The binder, a nanobody, covers a largely helical surface of a STAS/SEC14 domain-containing protein from Archangiaceae, with some strand and loop residues alongside. All structures and binding effects described here are computed, and none has been tested experimentally.

Target sequence: MLPDSSITFDDSHWPLRIVRFVGTPSSRQHEHYLETITTSLRRRERYVSVTDLTRVGLPTPEQRQRQVLWLQEHEGLIREVVLGMALVITSPDMRLSVSTVMHFKPLPVPYFVTAQEREAMGWAGARLEEQGLGLCPHEPKAGSGPRVASTSPR

Starting binder: QVQLVESGGGLVQAGGSLRLSCAASGFTFENYLVAWYRQAPGKEREWVAAISSSGSRTRYADSVKGRFTISRDNAKNTVYLQMNSLKPEDTAVYYCNVPGGLWFLFPIFYWGQGTQVTVSA

In silico complex, binder last:
């Protein structure tokens, strides 16, 4: 029995976005993923993502090329809109791959790599709090005003 | 079928040189950065050098800067590692691989057999 491939989005805790990869996506699934991210970038609603790569399959060479070109095209918007990326990766070889890419072309945004989803969620929450968009809801209070939060340096 | 095959290892005295090759097949080689890694007995695998898809940019681990040169020939689907001024601590099995981008944060390929480099004192 072969598992189905998928890329799923969970925006129910926006501005925290959770993306989960299972298997090797079809070309249609990959394009839908890119379109979904592009739409979010064009709305300029700042967010942090947690990306679950614990069950991802190998991308095709075409998908890698497509992804690289897409990143190049959208780098400016990514820097403006994506406040951070936490990546959940259990494979040591995958973590070494990330490290290699970062020596060459650092991600345009802060990132965190961990084998534990709980740690990724914690990091993402702290990132949002740092940017004044916290995940920890405060009870509404009479007279609560906007709070000036530290913005991240670029 | 996608393959990366390492060759060119051997036994060499300290101060000597070797040139490693990484022959690629089964994919559009010129579109990818390629990296060399090594693993000494009992140690974790570590990154050594990387080269951009066009060959115009290179990066090196501090331990090999000035001694090793990575290059590529996209017409031959091959990446090279010229290793000069070899030291006993360079003794390891050397591997090439194509590291993933953001969405593809794992090696495209499994680790092959590698090529053994042994540097005698």
């Amino acid at each position: 029995m072969l598992p189905d491939s998928s890329i799923t989005f969970d925006d129910s805790h926006w501005p925290l976005r959770i993306v989960r990869f299972v298997g090797t996506p079809s070309s249609r699934q990959h394009e839908h993923y890119l379109e979904t991210i592009t739409t979010s970038l064009r709305r300029r609603e700042r967010y942090v993502s947690v990306t679950d790569l614990t069950r991802v399959g190998l991308p095709t060479p075409e998908q890698r090329q497509r992804q690289v070109l897409w990143l190049q095209e959208h780098e400016g918007l990514i820097r403006e809109v994506v406040l951070g990326m936490a990546l959940v990766i259990t494979s040591p070889d995958m973590r070494l791959s990330v490290s290699t890419v970062m020596h060459f072309k650092p991600l345009p945004v802060p990132y965190f790599v961990t084998a534990q989803e709980r740690e990724a969620m914690g990091w993402a929450g702290a990132r949002l709090e740092e940017q004044g968009l916290g995940l920890c809801p405060h009870e509404p209070k009479a007279g609560s005003g906007p709070r000036v939060a530290s913005t991240s340096p670029r | 079928q996608v393959q990366l095959v390492e060759s060119g290892g051997g036994l060499v005295q300290a101060g000597g040189s070797l040139r490693l090759s990484c022959a690629a097949s089964g994919f559009t080689f010129e579109n990818y950065l390629v990296a060399w890694y090594r693993q000494a007995p009992g140690k974790e695998r570590e990154w050594v050098a990387a080269i951009s898809s066009s060959g115009s940019r290179t990066r090196y681990a501090d331990s090999v800067k000035g001694r090793f040169t990575i290059s590529r020939d996209n017409a031959k689907n091959t990446v090279y590692l010229q290793m000069n001024s070899l030291k006993p601590e360079d003794t390891a099995v050397y591997y090439c691989n194509v590291p993933g981008g953001l969405w593809f944060l794992f090696p495209i390929f499994y680790w092959g057999q590698g090529t053994q480099v042994t540097v005698s004192a």

Numbering is sequential along each chain, with no antibody scheme applied. Initially, the binder's framework meets target Asp93, Leu96 and Thr100, and its CDR2 loop packs against target Phe104. Its CDR3 loop spreads over target residues including Leu53, Leu71, Val98 and Val101. This design is the first lead.

## Mutant 1

Consider W103G, L105P, F106T and I108S in CDR3, which together are predicted to leave binding about the same. In a shifted pose, binder Pro105 keeps target Leu53 but trades Leu87 and Val98 for Met94. Binder Thr106 replaces packing on target Val56 and Pro59 with a hydrogen bond to Arg64. Gains may offset losses, and the starting design remains the lead.

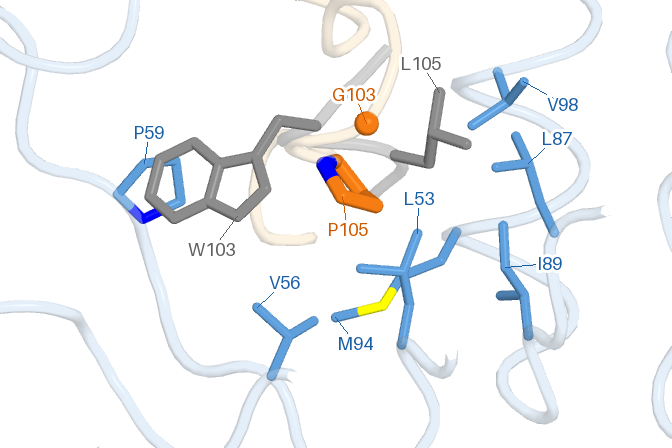
W103G and L105P near target Leu53, Met94 and Val98, with old side chains gray, new ones orange and target residues blue. Throughout, dashed lines are the polar contacts of just the one model drawn; the description keeps to bonds found in a majority of the models.

## Mutant 2

Once L102F and L105G are made, the predicted interaction is severely undermined, with no reliable pose. In the current lead, binder Leu102 touches target Leu71 and Leu107, while Leu105 touches Leu53, Leu87 and Val98. Glycine removes a hydrophobic side chain and loosens the loop, a plausible but unisolated cause.

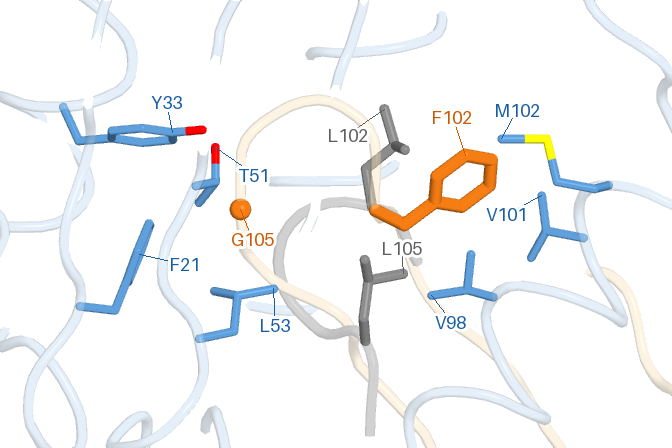
L102F and L105G with target Phe21, Leu53 and Val98.

## Mutant 3

F106Q leaves the nanobody a stronger predicted binder and becomes the current lead. Binder Phe106 lay against target Val56 and Pro59, whereas Gln106 rests on Arg64, which may suit a polar neighbor. The pose shifts, and CDR3 rearranges: binder Trp103 now meets target Gln67, Leu71 and Met85. The benefit may therefore extend beyond the changed residue.

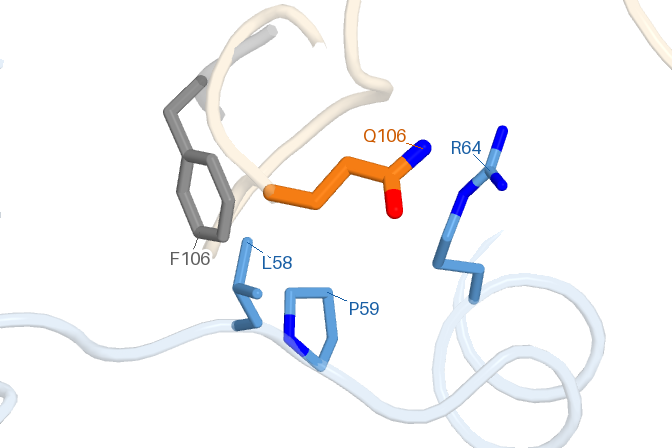
F106Q with target Leu58, Pro59 and Arg64, the old binder laid onto the new pose.

## Mutant 4

Consider A50E, G100Y, G101L and I108D, which greatly worsen predicted binding. No dependable pose remains, and the set is dropped. In the current lead, binder Ala50 packs on target Phe104, the Gly100 backbone hydrogen-bonds to Ser97, and Gly101 grazes Val101. A charge beside an aromatic ring or bulk in place of the glycines could be responsible.

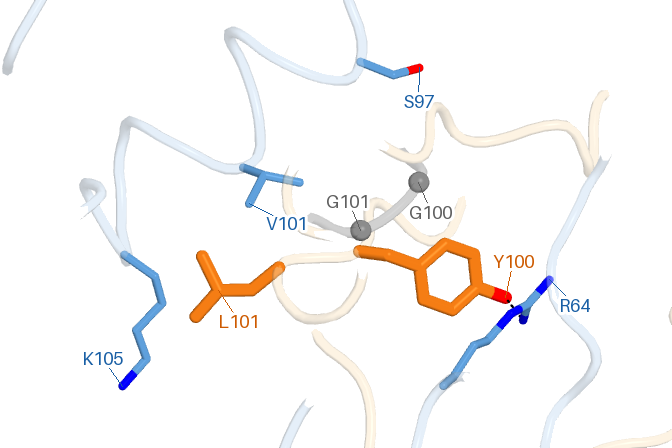
G100Y and G101L with target Arg64, Ser97 and Val101.

## Mutant 5

Once P99G, G101L, F104E and I108F are made, the modeled interaction is much weaker and its geometry uncertain. The current lead, which stays, sets Pro99 against target Ser97, Thr100 and Val101, and its own Phe104 against target Phe21 and Pro25. Glycine and glutamate are probably poor substitutes for this nonpolar packing.

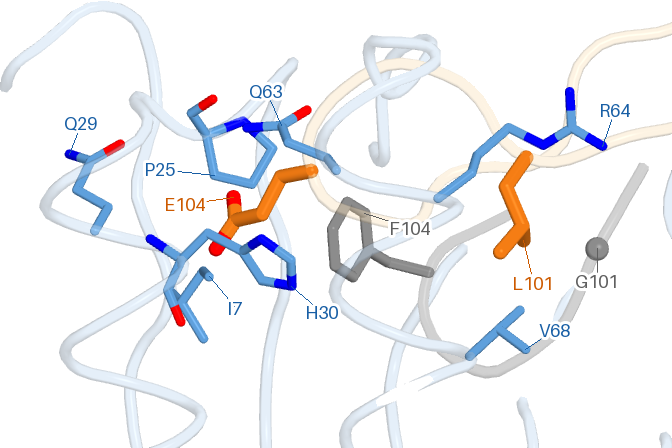
F104E and G101L with target Pro25, His30 and Arg64, the mutant laid onto the earlier pose.

## Mutant 6

Y32V, L33V, L102F and P107Y leave an about equally good predicted binder, so the current lead stands. Binder position 102 moves from target Met102 to a broad patch including Phe21, Leu53 and Pro59, showing that phenylalanine can be accommodated here. In CDR1, Val33 keeps the contact with target Phe104, but Val32 loses the one with Arg64, perhaps canceling the gain.

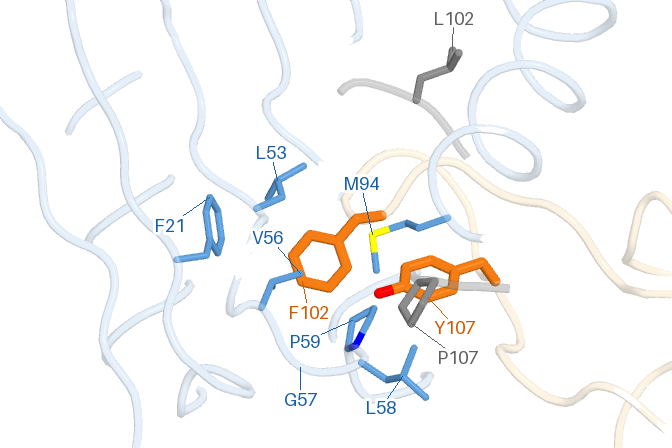
L102F and P107Y with target Phe21, Leu53 and Leu58, the old binder laid onto the new pose.

## Mutant 7

Consider L33S, which sharply worsens predicted binding and is not kept. Binder Leu33 packs against target Phe104, and with serine the complex cannot be modeled confidently. This single change suggests that a small polar side chain cannot supply the hydrophobic cover that the ring needs.

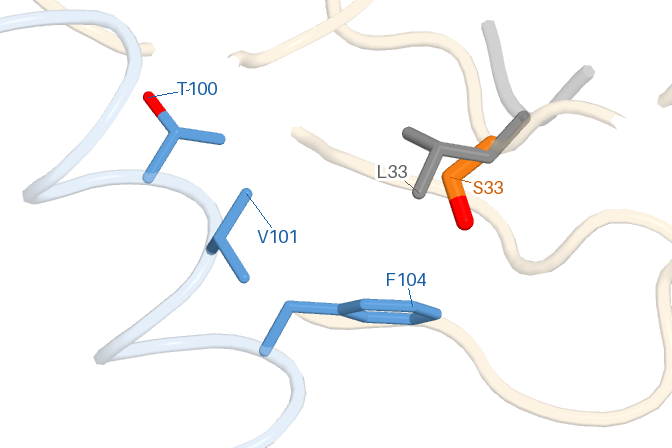
L33S with target Thr100, Val101 and Phe104.

## Mutant 8

Once Y32I, L33N, L102Y and P107L are made, the computed interaction deteriorates greatly, leaving no credible pose and the same lead. Asparagine again puts a polar group where binder Leu33 met target Phe104. However, the changes also disturb residues touching target Arg64 and Met102, so the cause is not isolated.

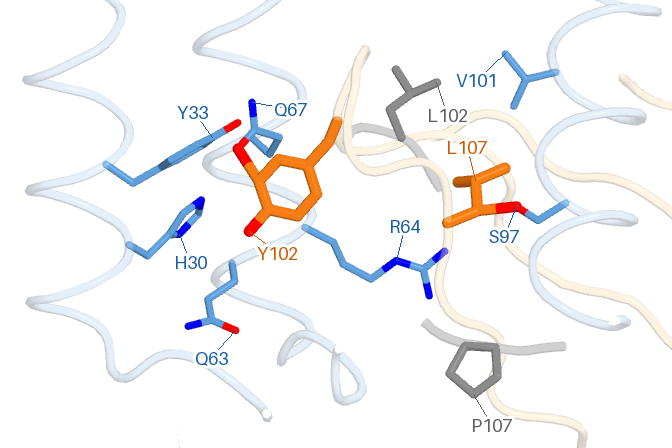
L102Y and P107L with target Arg64, Gln67 and Val101.

## Mutant 9

R59K, L102T, Q106N and P107R leave predicted affinity roughly unchanged and are not adopted. Binder Lys59 still packs on target His103 and Phe104, though without arginine's hydrogen bond to the His103 backbone. Binder Thr102 loses target Met102, and Asn106 only brushes Leu58 and Arg64. The thinner contacts do not explain the even result.

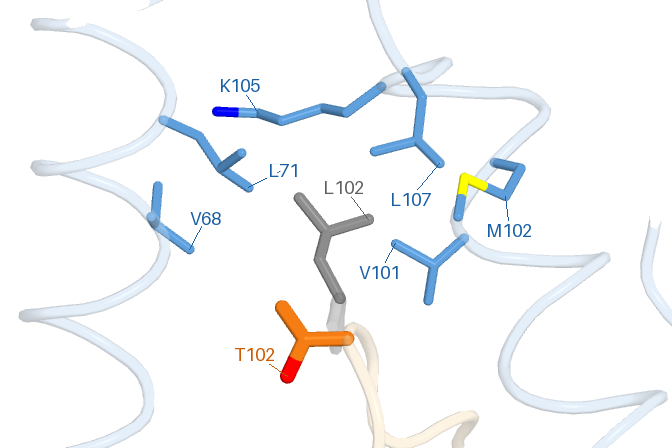
L102T with target Val101, Met102 and Leu107.

## Mutant 10

Consider A50L, P99L, W103D and I108A, which worsen predicted binding and are discarded. Binder Leu50 adds target Thr100, and Leu99 keeps proline's partners. Binder Asp103, however, retains only Gln67 of tryptophan's contacts, losing the nonpolar target Leu71 and Met85. The shifted pose also gives up hydrogen bonds to target Asp93, Ser97 and Phe104, and these losses may outweigh its new contacts.

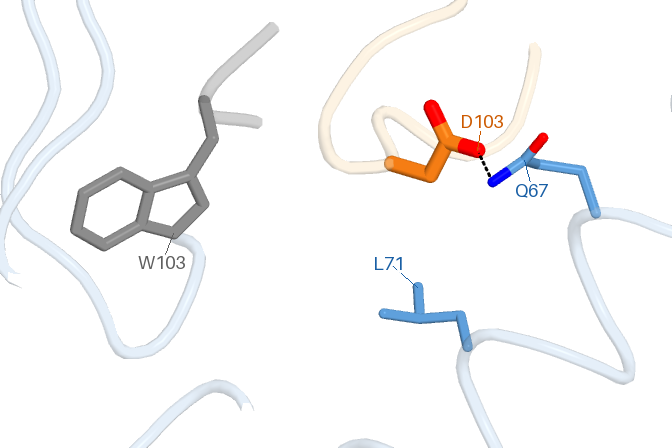
W103D with target Gln67 and Leu71, the old binder laid onto the new pose.

## Mutant 11

Once L33Y is made, the predicted interaction is badly undermined, with no trustworthy pose. The current lead keeps Leu33 against target Phe104. Tyrosine could in principle pack on that ring, so its greater size may be the difficulty among these particular neighbors.

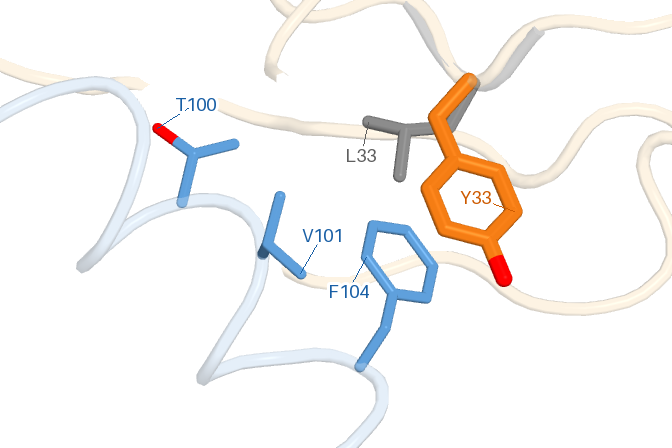
L33Y with target Thr100, Val101 and Phe104, the mutant laid onto the earlier pose.

## Mutant 12

L33V and P99M leave a far weaker predicted binder that cannot be placed reliably, and both are dropped. Val33 was tolerated in mutant 6, which casts suspicion on methionine. Its long, flexible chain may fit poorly where binder Pro99 meets target Ser97, Thr100 and Val101, although the pairing could also matter.

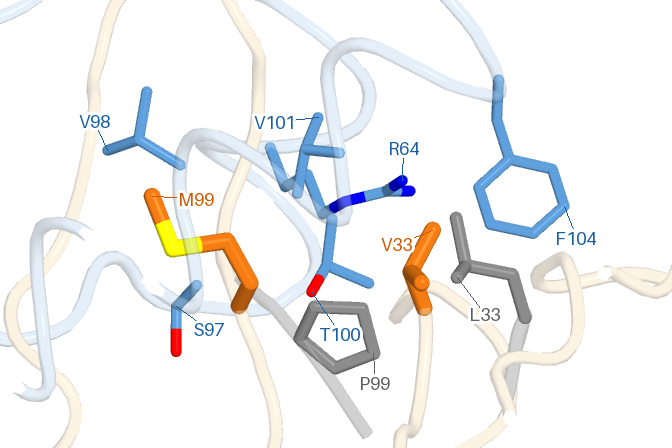
P99M and L33V with target Ser97, Thr100, Val101 and Phe104.

## Mutant 13

Consider Y32P, L33K, G100S and W103G, which greatly worsen predicted binding and yield no convincing pose. Lysine brings a charge to the position facing target Phe104, and glycine removes the side chain covering target Leu71 and Met85. Proline and serine may also restrict the loop backbones. The current lead is retained.

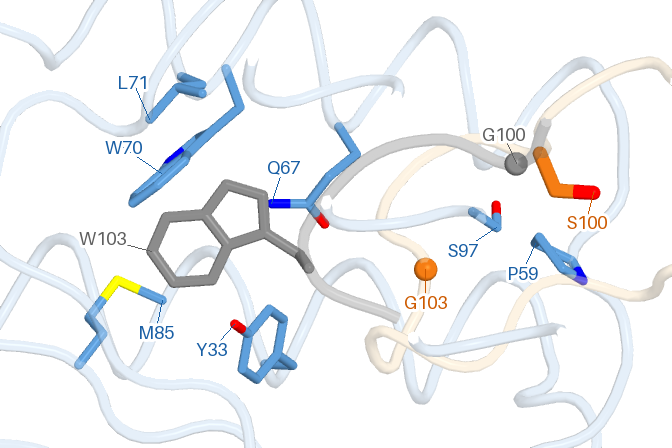
W103G and G100S with target Leu71, Met85 and Ser97, the mutant laid onto the earlier pose.

## Mutant 14

Once L33Y, P99V, W103I and L105F are made, the predicted interaction is strengthened, and this mutant becomes the current lead. Binder Tyr33 reaches target Val101 as well as Phe104, while Val99 preserves proline's contacts. Binder Ile103 moves to target Met102 and Leu107, and Phe105 exchanges Val98 for Pro25, His30, Pro59 and Gln67.

The pose shifts, adding hydrogen bonds to target Leu96 and His103 but losing others, including that of binder Gly100. Because L33Y alone was harmful, the accompanying changes presumably make room for the ring, though none can be credited individually.

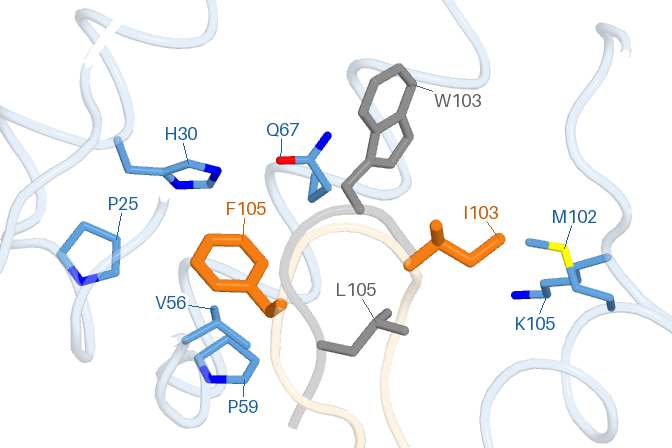
L105F and W103I with target Pro25, His30, Gln67 and Met102.

## Mutant 15

V34A and Q106I leave an equally good predicted binder, or nearly so, and are not carried forward. Binder position 34 scarcely reaches target Thr100 either way. In the current lead, Gln106 packs around target Val56, Leu58 and Met94 and shares a backbone hydrogen bond with Gly57. In a shifted pose, Ile106 lacks that bond but packs on target Phe21, Val56 and Pro59, apparently an even exchange.

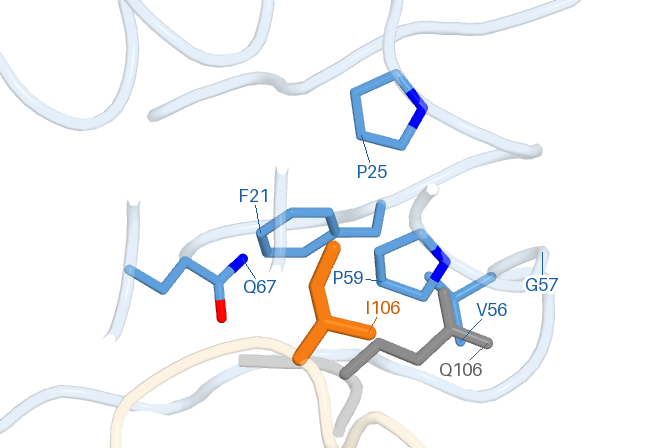
Q106I with target Phe21, Val56 and Pro59, the old binder laid onto the new pose.

## Mutant 16

Consider F29D and P107F, which improve predicted binding and are both kept. Binder Phe29 had no stable contact, whereas Asp29 forms a salt bridge with target Arg64. Binder Phe107 retains proline's contact with target Met94 and extends to Val98. Charge pairing and added hydrophobic packing could both contribute, but they were not tested separately.

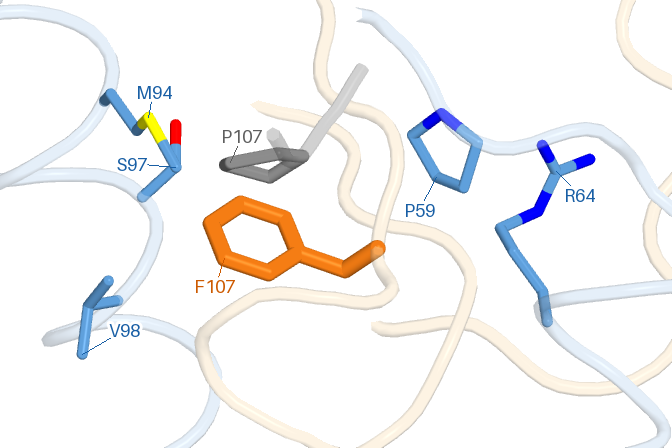
P107F with target Met94, Ser97 and Val98.

## The final design

Mutant 16 is the best design overall, with a confidently modeled interface and far stronger predicted binding than the start. It carries F29D, L33Y, P99V, W103I, L105F, F106Q and P107F.

Final binder: QVQLVESGGGLVQAGGSLRLSCAASGFTDENYYVAWYRQAPGKEREWVAAISSSGSRTRYADSVKGRFTISRDNAKNTVYLQMNSLKPEDTAVYYCNVVGGLIFFQFIFYWGQGTQVTVSA

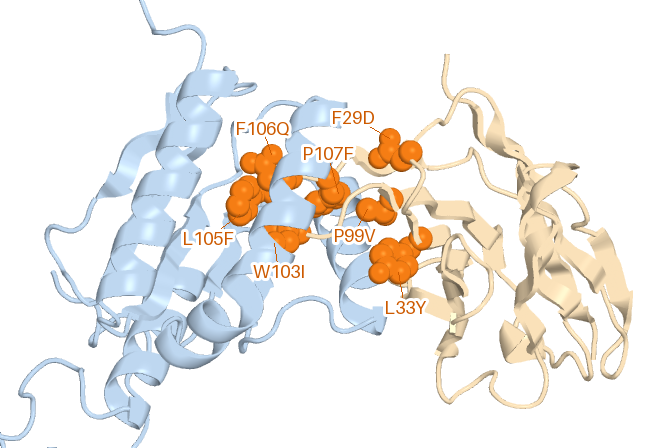
The whole final complex, with the target pale blue, the binder pale orange and the changed side chains as orange spheres.

## What the target wants

The predictions favor hydrophobic cover for the target stretch from Met94 to Phe104. Binder position 33 needs a largely nonpolar side chain against target Phe104, with tyrosine favored only alongside other changes. Position 99 suits compact proline or valine. Ala50, Arg57 and Arg59 complete the packing on target Phe104, while framework Tyr37, Arg45, Trp47 and Trp111 hold target Asp93, Leu96, Thr100 and His103.

In CDR3, the best model sets Ile103 on target Leu71 and Leu107, Phe104 on Met85 and Leu107, Phe105 on Phe21, Tyr33 and Leu53, and Phe107 on Met94 and Val98. These partners vary between poses, so nonpolar character probably matters more than exact pairing. Polar residues fit at binder position 106, where glutamine outperforms phenylalanine, and at position 29, where aspartate meets target Arg64.

The predictions argue against small polar or charged residues at binder position 33. They also caution against replacing Gly100 or Gly101, or placing acids at positions 50, 103 and 104, although those changes appeared only in combinations.